# Reading a Greasy Helical Groove with an Acidic Rim: An Antibody Fv Case Study

The surface covered by this binder is formed mainly by two helices of a bacterial DUF1799 domain-containing protein. Their exposed faces are largely hydrophobic, and an acidic patch lies at one edge. The binder is an antibody Fv, with a heavy chain (H:) and a light chain (L:). None of what follows was measured: structures and outcomes alike were computed.

Target sequence: MAFELWADHLKALELFLAISTQWRVVAGLGGAVTIGLDYSAAEAGLRLEGKIPAPSVWSDIRMIERGALEVLNEDKA

Starting Fv sequence: VH: QVQLLESGGGLVQPGGSLRLSCAASGFSNPFYFFSWVRQAPGKGLEWVSGIFGILGSTYYADSVKGRFTISRDNSKNTLYLQMNSLRAEDTAVYYCARSYLLFGIVRAFRYWGQGTLVTVSS VL: QSVLTQPPSASGTPGQRVTISCSGSSSNIGRYPVSWYQQLPGTAPKLLIYKNNQRPSGVPDRFSGSKSGTSASLAISGLQSEDEADYYCSANGTPDIPAVFGGGTKLTVL

Structure prediction before any mutation:
Amino acid sequence: MAFELWADHLKALELFLAISTQWRVVAGLGGAVTIGLDYSAAEAGLRLEGKIPAPSVWSDIRMIERGALEVLNEDKA
Amino acid sequence: QVQLLESGGGLVQPGGSLRLSCAASGFSNPFYFFSWVRQAPGKGLEWVSGIFGILGSTYYADSVKGRFTISRDNSKNTLYLQMNSLRAEDTAVYYCARSYLLFGIVRAFRYWGQGTLVTVSS
Amino acid sequence: QSVLTQPPSASGTPGQRVTISCSGSSSNIGRYPVSWYQQLPGTAPKLLIYKNNQRPSGVPDRFSGSKSGTSASLAISGLQSEDEADYYCSANGTPDIPAVFGGGTKLTVL
């Protein structure tokens, strides 16, 4: 079920990749920790490209963001 | 906890077929990369095949391309390796392993199953 | 032949420092992060080092990794008898072969 849902999110993945340079990062005890996308910067970038997503696509982008955070912070569990 | 449990190994004749299964405790992250890694008796580790979660794209080592098919069943949280046209050199312990694929990089294999033995012999 | 070349064996006595080399090319180690795995006899591999020099939780700090150019190295200080195992390096290979392993190094603790 969850895997099939992810396979259907290609548009959200494309938009996620377009904004994936806009991470917020803070210093932690084990080094840098990524805490999430900068949503204001991401919105500005998408707006300039004419790609503001519908709310459901944005919700999918946020699910993808959570998955990427796990990868970016993989030893900081 | 992440858990991976392989099954389906056994004795098979050359030219035969066998399907391996890997029960995984979670398929929820779109960036999971699931792999089969094998180890022939007394030999080193060889990556065999992988599948990327969000795209479903599949990858194969040259030694198995055309003979092996990796797949997954979303409803059962299970990864499969269909092995056809088996040869003696396919004899190995087959491990299921999980990593991530993000921005073109397959990360380290942090989670491994216990392995299942496949023996191809007359 | 392994894409990544390791010495087939290494040895040391308790308390010593031992290094295990891993040699690759600009297309793998030169471009991608290196990881190292420990395999005790009869068990599955265990991640020891990732991103060249990072230790997962639970791995002692006497294990360390480094990378220079197209070569990587695993160092084990304060060698202990339980370190007797096989050690494998790994990196991304080509886009079609996203993971390659070294041939492995059998470490003997004398």
């Amino acid at each position: 079920m969850a895997f099939e849902l992810w396979a259907d999110h290609l548009k959200a993945l494309e938009l996620f990749l377009a904004i994936s340079t806009q991470w917020r990062v803070v210093a932690g005890l084990g080094g840098a920790v990524t805490i999430g996308l900068d949503y204001s910067a991401a919105e500005a970038g998408l707006r300039l490209e004419g790609k503001i997503p519908a709310p459901s696509v944005w919700s999918d982008i946020r699910m993808i963001e959570r998955g990427a955070l796990e990868v970016l912070n993989e030893d900081k569990a | 906890q992440v858990q991976l449990l392989e099954s389906g190994g056994g004795l098979v004749q050359p030219g035969g077929s066998l399907r391996l299964s890997c029960a995984a405790s979670g398929f929820s992250n779109p960036f999971y990369f699931f792999s089969w890694v094998r180890q022939a008796p007394g030999k080193g580790l060889e990556w065999v095949s992988g599948i990327f979660g969000i795209l479903g794209s599949t990858y194969y080592a040259d030694s198995v391309k055309g003979r092996f098919t990796i797949s997954r069943d979303n409803s059962k949280n299970t990864l499969y390796l269909q092995m056809n046209s088996l040869r003696a050199e396919d004899t190995a312990v087959y491990y299921c392993a999980r990593s991530y694929l993000l921005f073109g990089i397959v990360r380290a294999f942090r989670y491994w199953g216990q392995g299942t033995l496949v023996t191809v012999s007359s | 032949q392994s894409v990544l070349t390791q010495p087939p064996s290494a040895s040391g006595t308790p308390g010593q420092r031992v290094t295990i080399s891993c040699s690759g090319s600009s297309s793998n180690i030169g471009r991608y992060p290196v990881s190292w795995y420990q395999q005790l006899p009869g068990t599955a591999p265990k991640l020891l080092i990732y991103k060249n020099n990072q230790r997962p939780s639970g791995v002692p700090d006497r294990f360390s990794g480094s990378k220079s150019g197209t070569s990587a190295s695993l160092a084990i200080s304060g060698l202990q008898s339980e370190d007797e195992a096989d050690y494998y390096c790994s990196a991304n290979g080509t886009p079609d072969i996203p993971a390659v392993f070294g041939g492995g190094t059998k470490l003997t603790v004398l």

Residues are numbered sequentially along each chain, not by an antibody scheme. On the target, W6, L10, L13, F16 and L17 line one helix, and I64, G67, A68, E70, V71 and L72 the other. S20 and W23 lie beyond the first helix, while E74 and D75 form the acidic edge.

In the starting model, H:F31, H:I54 and H:L55 packed against the hydrophobic helices. H:N29 hydrogen-bonded to E70 and to the backbone of G67. From CDR-H3, H:Y100 met E70 and V71, H:L102 met V71 and L72, and H:F103 met L17 and S20. H:R107 and H:R110 formed salt bridges with E74 and D75 respectively, and L:Y50 also reached that edge.

## 1. H:P30S, H:Y100F, L:Y50A and L:K51S

These mutations fell in CDR-H1, CDR-H3, the light-chain framework and CDR-L2. All told, the mutant was predicted to bind the target much more weakly, so the starting design remained the baseline. There, H:P30 packed on W6, H:Y100 packed on E70 and V71 and hydrogen-bonded to E70, and L:Y50 packed on E74 and D75 with a hydrogen bond to D75. L:K51 made only marginal contact. The mutant could not be placed reliably, so its new contacts cannot be read. Losing the large, polar tyrosine at L:50 may have contributed, but four simultaneous changes leave the cause unresolved.

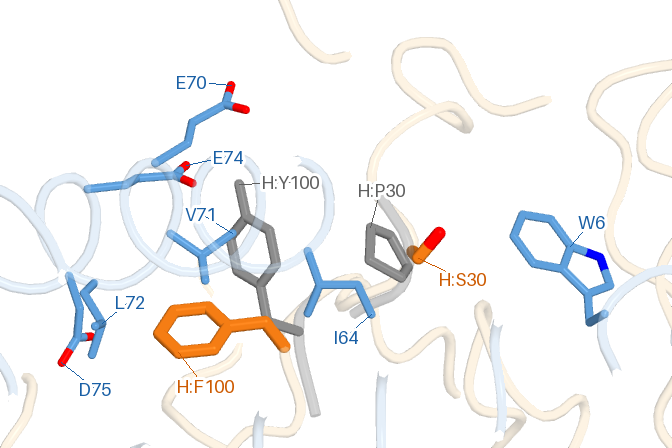
Close-up of H:P30S and H:Y100F near target residues W6, I64, E70, V71, L72, E74 and D75, with old side chains gray, new ones orange and target residues blue. Throughout, dashed lines are the polar contacts of just the one model drawn; the text follows the consensus of the predictions, so the two can differ.

## 2. H:G53L and L:Y50R

One mutation lay in CDR-H2, the other in the light-chain framework. One would expect this mutant, compared with the baseline, to bind the target more tightly; it became the new baseline. L:Y50 had packed on E74 and D75 and hydrogen-bonded to D75. L:R50 packed on E74 and formed salt bridges with both acids, a plausible benefit of placing positive charge beside negative charge. H:L53 only grazed L5, much as H:G53 had grazed F3. H:Y100 also gained packing on E74. The two mutations were not separated.

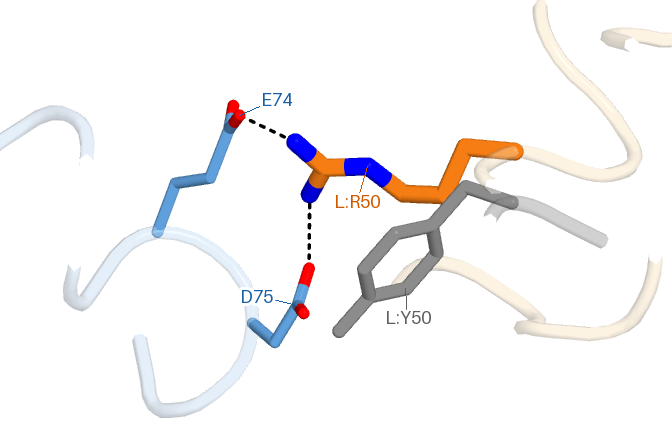
Close-up of L:Y50R beside target residues E74 and D75.

## 3. H:L53S, H:R107L, L:R50Y and L:P56A

Should these four mutations be made together, recognition of the target was predicted to deteriorate greatly. The baseline was kept. In it, H:R107 in CDR-H3 packed on V71 and bridged to E74, while L:R50 bridged to E74 and D75. H:L53 was peripheral, and L:P56 had no steady contact. No dependable arrangement emerged for the mutant. The loss of two positive charges facing an acidic edge is a reasonable suspect, though the separate contributions remain unknown.

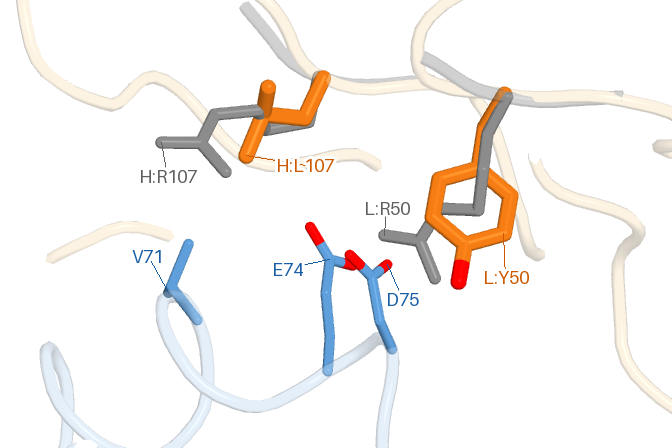
Close-up of H:R107L and L:R50Y, with the mutant laid onto the earlier design's pose, near target residues V71, E74 and D75.

## 4. H:Y100F and H:F103Y

Both mutations lay in CDR-H3, one removing a hydroxyl group and the other adding one. In the event of this exchange, affinity for the target would probably increase, according to the prediction, and the mutant became the baseline. H:F100 gave up the hydrogen bond to E70 but still packed on E70, V71 and E74. H:Y103 kept the packing of H:F103 on L17 and S20 and added hydrogen bonds to S20 and W23. Those new polar contacts may have outweighed the one lost, although the mutations were tested only as a pair.

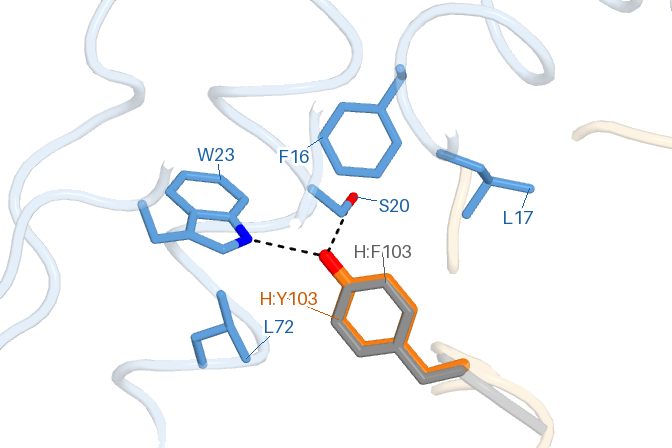
Close-up of H:F103Y near target residues F16, L17, S20, W23 and L72.

## 5. H:P30L and H:F31L

These neighbors sat in CDR-H1. All told, the double mutant was predicted to bind the target more weakly, and the baseline stayed in place. H:L30 exchanged packing on F3 for contacts with W6, H9 and M63. H:F31 had packed on L13, F16, I64, G67 and A68, whereas H:L31 kept only I64 and A68. The pose also shifted: H:L55 gained L10, but H:F100 lost its packing on E74 and H:R107 its salt bridge there. Leucine's lack of an aromatic ring may explain the narrower contact at position 31.

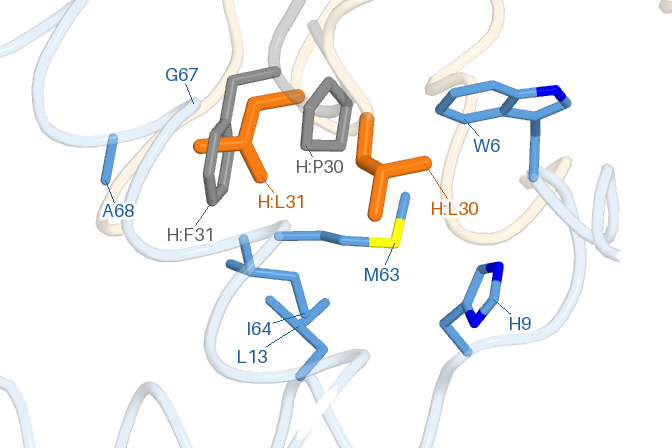
Close-up of H:P30L and H:F31L near target residues W6, H9, L13, M63, I64, G67 and A68.

## 6. H:I54R and L:R50P

Here CDR-H2 gained a positive charge and the light-chain framework lost one. One would expect this mutant to bind the target much more weakly than the baseline, which therefore stood. H:I54 had packed on L13 and I64. L:R50 had packed on E74, hydrogen-bonded to its backbone and bridged to E74 and D75. The mutant had no trustworthy placement. A charged arginine suits a hydrophobic site poorly, and proline cannot replace a salt bridge, but the pair does not show which change mattered more.

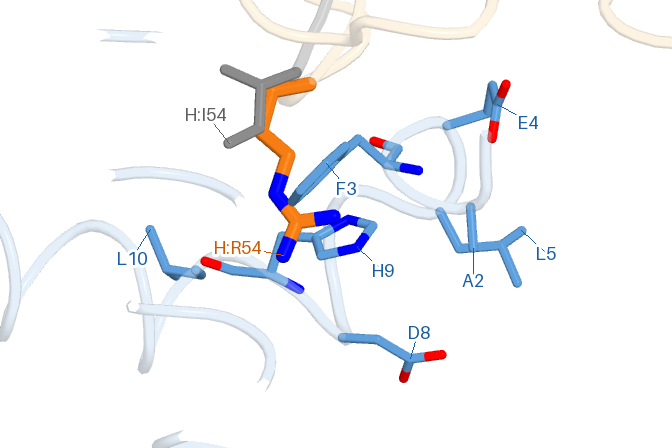
Close-up of H:I54R, with the mutant laid onto the earlier design's pose, near target residues A2, F3, E4, L5, D8, H9 and L10.

## 7. H:F31H and L:R50Y

Should phenylalanine give way to histidine in CDR-H1 while L:50 returns to tyrosine, recognition of the target was predicted to deteriorate greatly. The baseline was retained. H:H31 hydrogen-bonded to the backbone of I64 and A68 and packed on G67 and A68, but lost the packing of H:F31 on L13, F16 and I64. L:Y50 contacted only D75, by packing and a hydrogen bond, leaving E74. The pose shifted, H:Y103 lost its hydrogen bond to S20, and H:R110 gained a salt bridge with E74. Histidine's greater polarity may suit this greasy site less well.

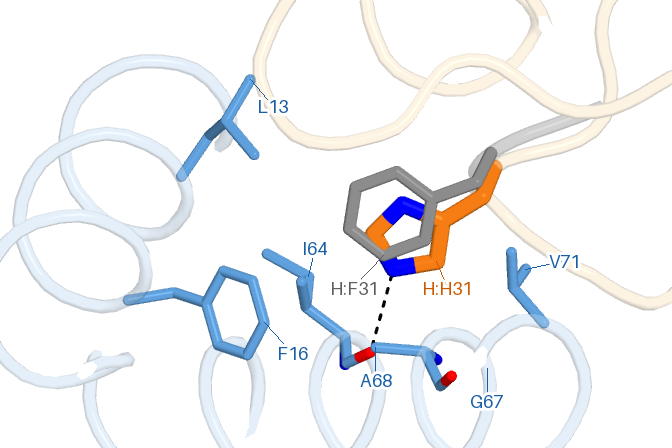
Close-up of H:F31H near target residues L13, F16, I64, G67, A68 and V71.

## 8. H:Y103D and L:R50K

The CDR-H3 mutation introduced a negative charge; the framework mutation kept a positive one. In the event of both, affinity for the target would probably decrease greatly, by computation, so the baseline did not change. H:Y103 had packed on L17 and S20 and hydrogen-bonded to S20 and W23, but H:D103 held no steady contact. L:K50 hydrogen-bonded to the backbone of D75 and A77 without the salt bridges of L:R50. H:R107 also lost its bridge to E74, although H:R98 gained one. Aspartate's small, charged side chain probably could not replace tyrosine's aromatic packing.

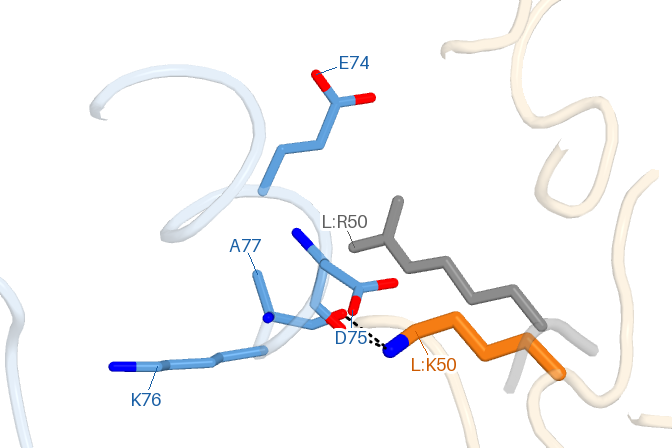
Close-up of L:R50K near target residues E74, D75, K76 and A77.

## 9. H:Y103K and H:R107K

Both mutations placed lysine in CDR-H3. All told, the mutant was predicted to bind the target much more weakly, leaving the baseline as it was. H:K103 lost all the steady contacts of H:Y103 with L17, S20 and W23. H:K107 merely grazed V71 and E74, where H:R107 had packed and formed a salt bridge. Packing of H:F31 on L13 and of H:L102 on A68 disappeared as well. Lysine lacks tyrosine's aromatic ring, which may account for the loss at position 103; the share due to position 107 is unclear.

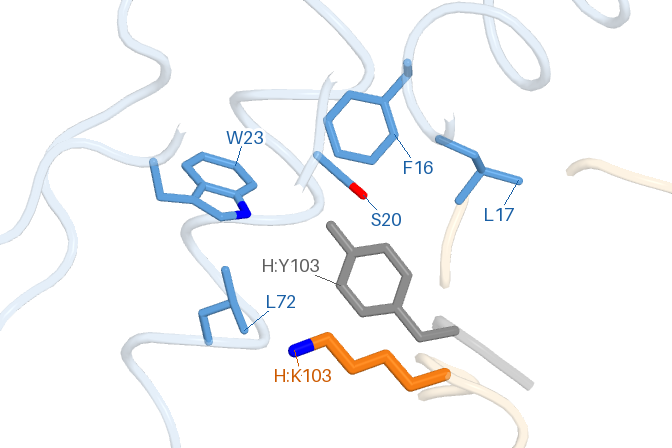
Close-up of H:Y103K near target residues F16, L17, S20, W23 and L72.

## 10. H:L55F and H:F100Y

This mutant enlarged a CDR-H2 side chain and restored a hydroxyl group in CDR-H3. One would expect it to bind the target much more weakly than the baseline, which was kept. H:F55 packed on L10 as well as L13, the sole partner of H:L55. H:Y100 regained a hydrogen bond to E70 but lost packing on E74. Elsewhere, H:F31 lost F16, H:I54 lost I64 and H:Y103 lost L17. The bulk of phenylalanine may have disturbed its neighbors, but the contacts do not fully explain so large a predicted loss.

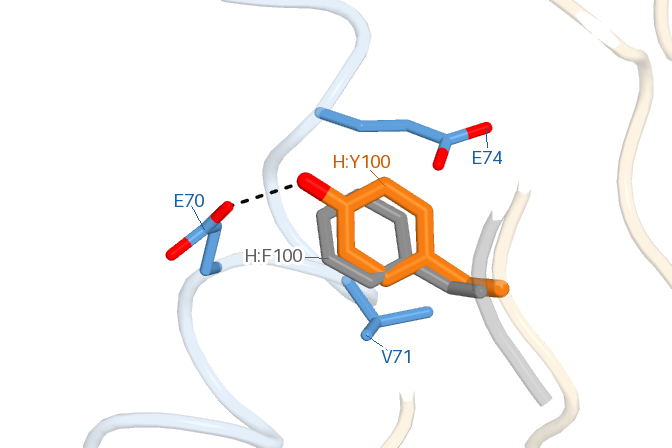
Close-up of H:F100Y near target residues E70, V71 and E74.

## 11. H:F52L, H:L55M, H:L101F and L:A99I

Should these mutations in CDR-H2, CDR-H3 and CDR-L3 be made together, recognition of the target was predicted to improve. The mutant became the new baseline. H:L55 had packed on L13 alone; H:M55 reached W6, L10 and L13. The other three positions had no steady target contact before or after, while H:F31 gained packing on V71. Methionine's long, flexible, hydrophobic side chain offers a plausible reason, but the other mutations cannot be excluded as contributors.

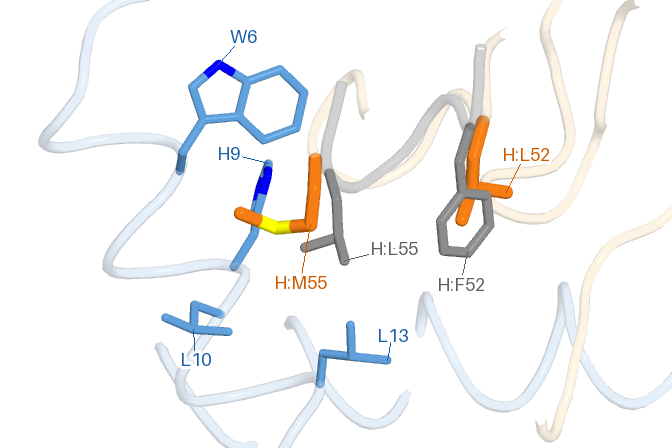
Close-up of H:F52L and H:L55M near target residues W6, H9, L10 and L13.

## 12. H:I54P and H:L102F

These mutations altered hydrophobic residues in CDR-H2 and CDR-H3. In the event of both, affinity for the target would probably decrease greatly, according to the prediction, and the baseline remained. H:I54 had packed on L13 and I64, and H:L102 on A68, V71 and L72. The mutant's position on the target was too uncertain to interpret. Phenylalanine's greater size may have been hard to accommodate at position 102, but the effect of proline at position 54 was not isolated.

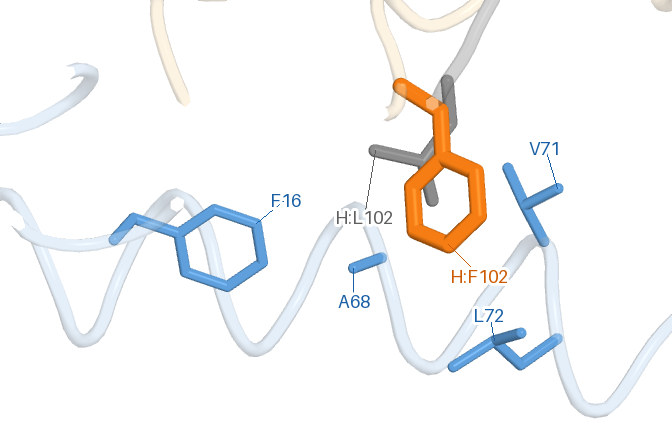
Close-up of H:L102F near target residues F16, A68, V71 and L72.

## 13. H:L53I and L:K51I

One hydrophobic residue replaced another in CDR-H2, and a lysine in CDR-L2 lost its charge. All told, the mutant was predicted to bind the target no differently, so the baseline was not replaced. Both H:L53 and H:I53 only skimmed W6. L:K51 had lightly touched D75, and L:I51 made no steady contact. H:R110 gained a salt bridge with E74, without a predicted net benefit. The peripheral placement of both mutated residues fits the small effect.

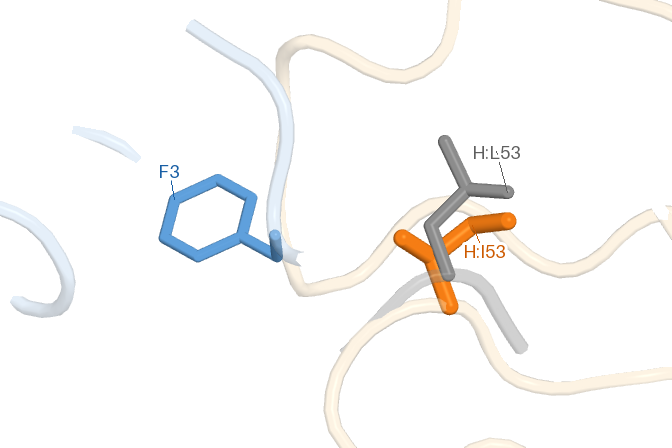
Close-up of H:L53I near target residue F3.

## 14. H:Y32S, H:F100E, H:R110G and L:Q54D

These mutations spanned CDR-H1, CDR-H3 and CDR-L2. One would expect this mutant to bind the target much more weakly than the baseline, which was retained. H:F100 had packed on E70, V71 and E74; H:E100 kept V71 but placed a negative charge close to E74. The other three residues had made only slight contacts. H:F31 lost V71, and H:Y103 lost F16 and L17. Repulsion between like charges at position 100 is a likely contributor, though not an isolated cause.

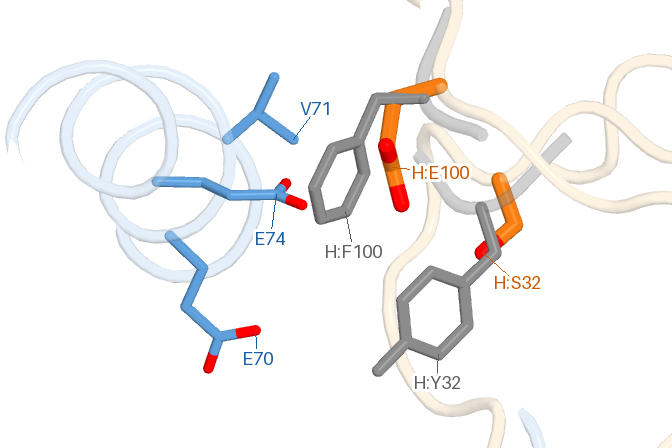
Close-up of H:Y32S and H:F100E near target residues E70, V71 and E74.

## 15. H:F100L and L:R50P

Should both mutations be made, recognition of the target was predicted to deteriorate greatly. The baseline again stood. H:L100 packed on V71, E74 and D75 but lost E70. L:P50 had no steady contact, whereas L:R50 had packed on D75 and formed a salt bridge with it. H:R107 moved its salt bridge from E74 to D75 and lost its hydrogen bond to the backbone of V71. Removing the positive charge at L:50 plausibly weakened recognition of the acidic edge, with an unknown share from position 100.

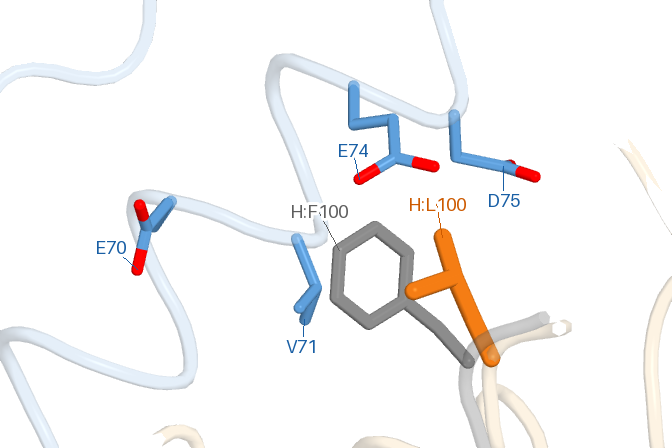
Close-up of H:F100L near target residues E70, V71, E74 and D75.

## The resulting design

The best design was the mutant from section 11, predicted to bind much more strongly than the starting Fv.

Final Fv sequence: VH: QVQLLESGGGLVQPGGSLRLSCAASGFSNPFYFFSWVRQAPGKGLEWVSGILLIMGSTYYADSVKGRFTISRDNSKNTLYLQMNSLRAEDTAVYYCARSFFLYGIVRAFRYWGQGTLVTVSS VL: QSVLTQPPSASGTPGQRVTISCSGSSSNIGRYPVSWYQQLPGTAPKLLIRKNNQRPSGVPDRFSGSKSGTSASLAISGLQSEDEADYYCSANGTPDIPIVFGGGTKLTVL

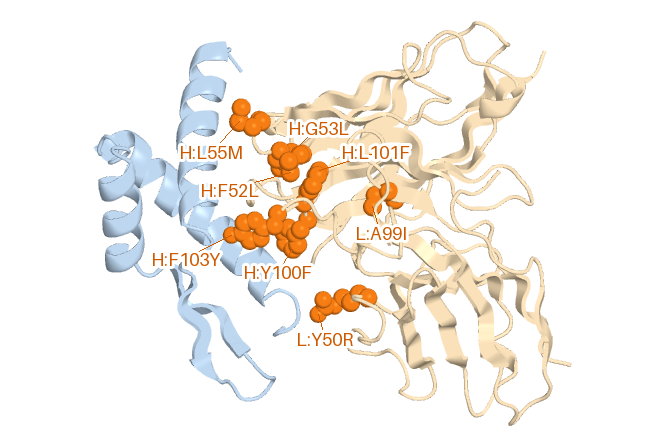
The whole final complex, with the target pale blue, the binder pale orange and the side chains that differ from the start shown as orange spheres.

## What this target wants from a binder

The predictions favor a hydrophobic core with selective polar contacts and positive charge at the acidic edge. Every mutant combined changes, so these preferences are not verdicts on single residues.

For the helices, they favor phenylalanine at H:31, isoleucine at H:54 and leucine at H:102. Methionine at H:55 extended the contact, while phenylalanine there appeared in a weaker combination. At H:103, tyrosine joined aromatic packing to hydrogen bonds with S20 and W23; aspartate and lysine lost both. H:N29, never varied, kept its contacts with G67 and E70.

Near E70, V71 and E74, phenylalanine at H:100 was favored in combination, and glutamate brought an unfavorable like charge. Arginine at H:107 and L:50 suited the acidic edge. Lysine, though also positive, did not reproduce arginine's salt bridges at either position. Position H:53 seemed tolerant of leucine or isoleucine. The designs to avoid are those that put charge into the greasy helical surface, or strip positive charge from the edge near E74 and D75.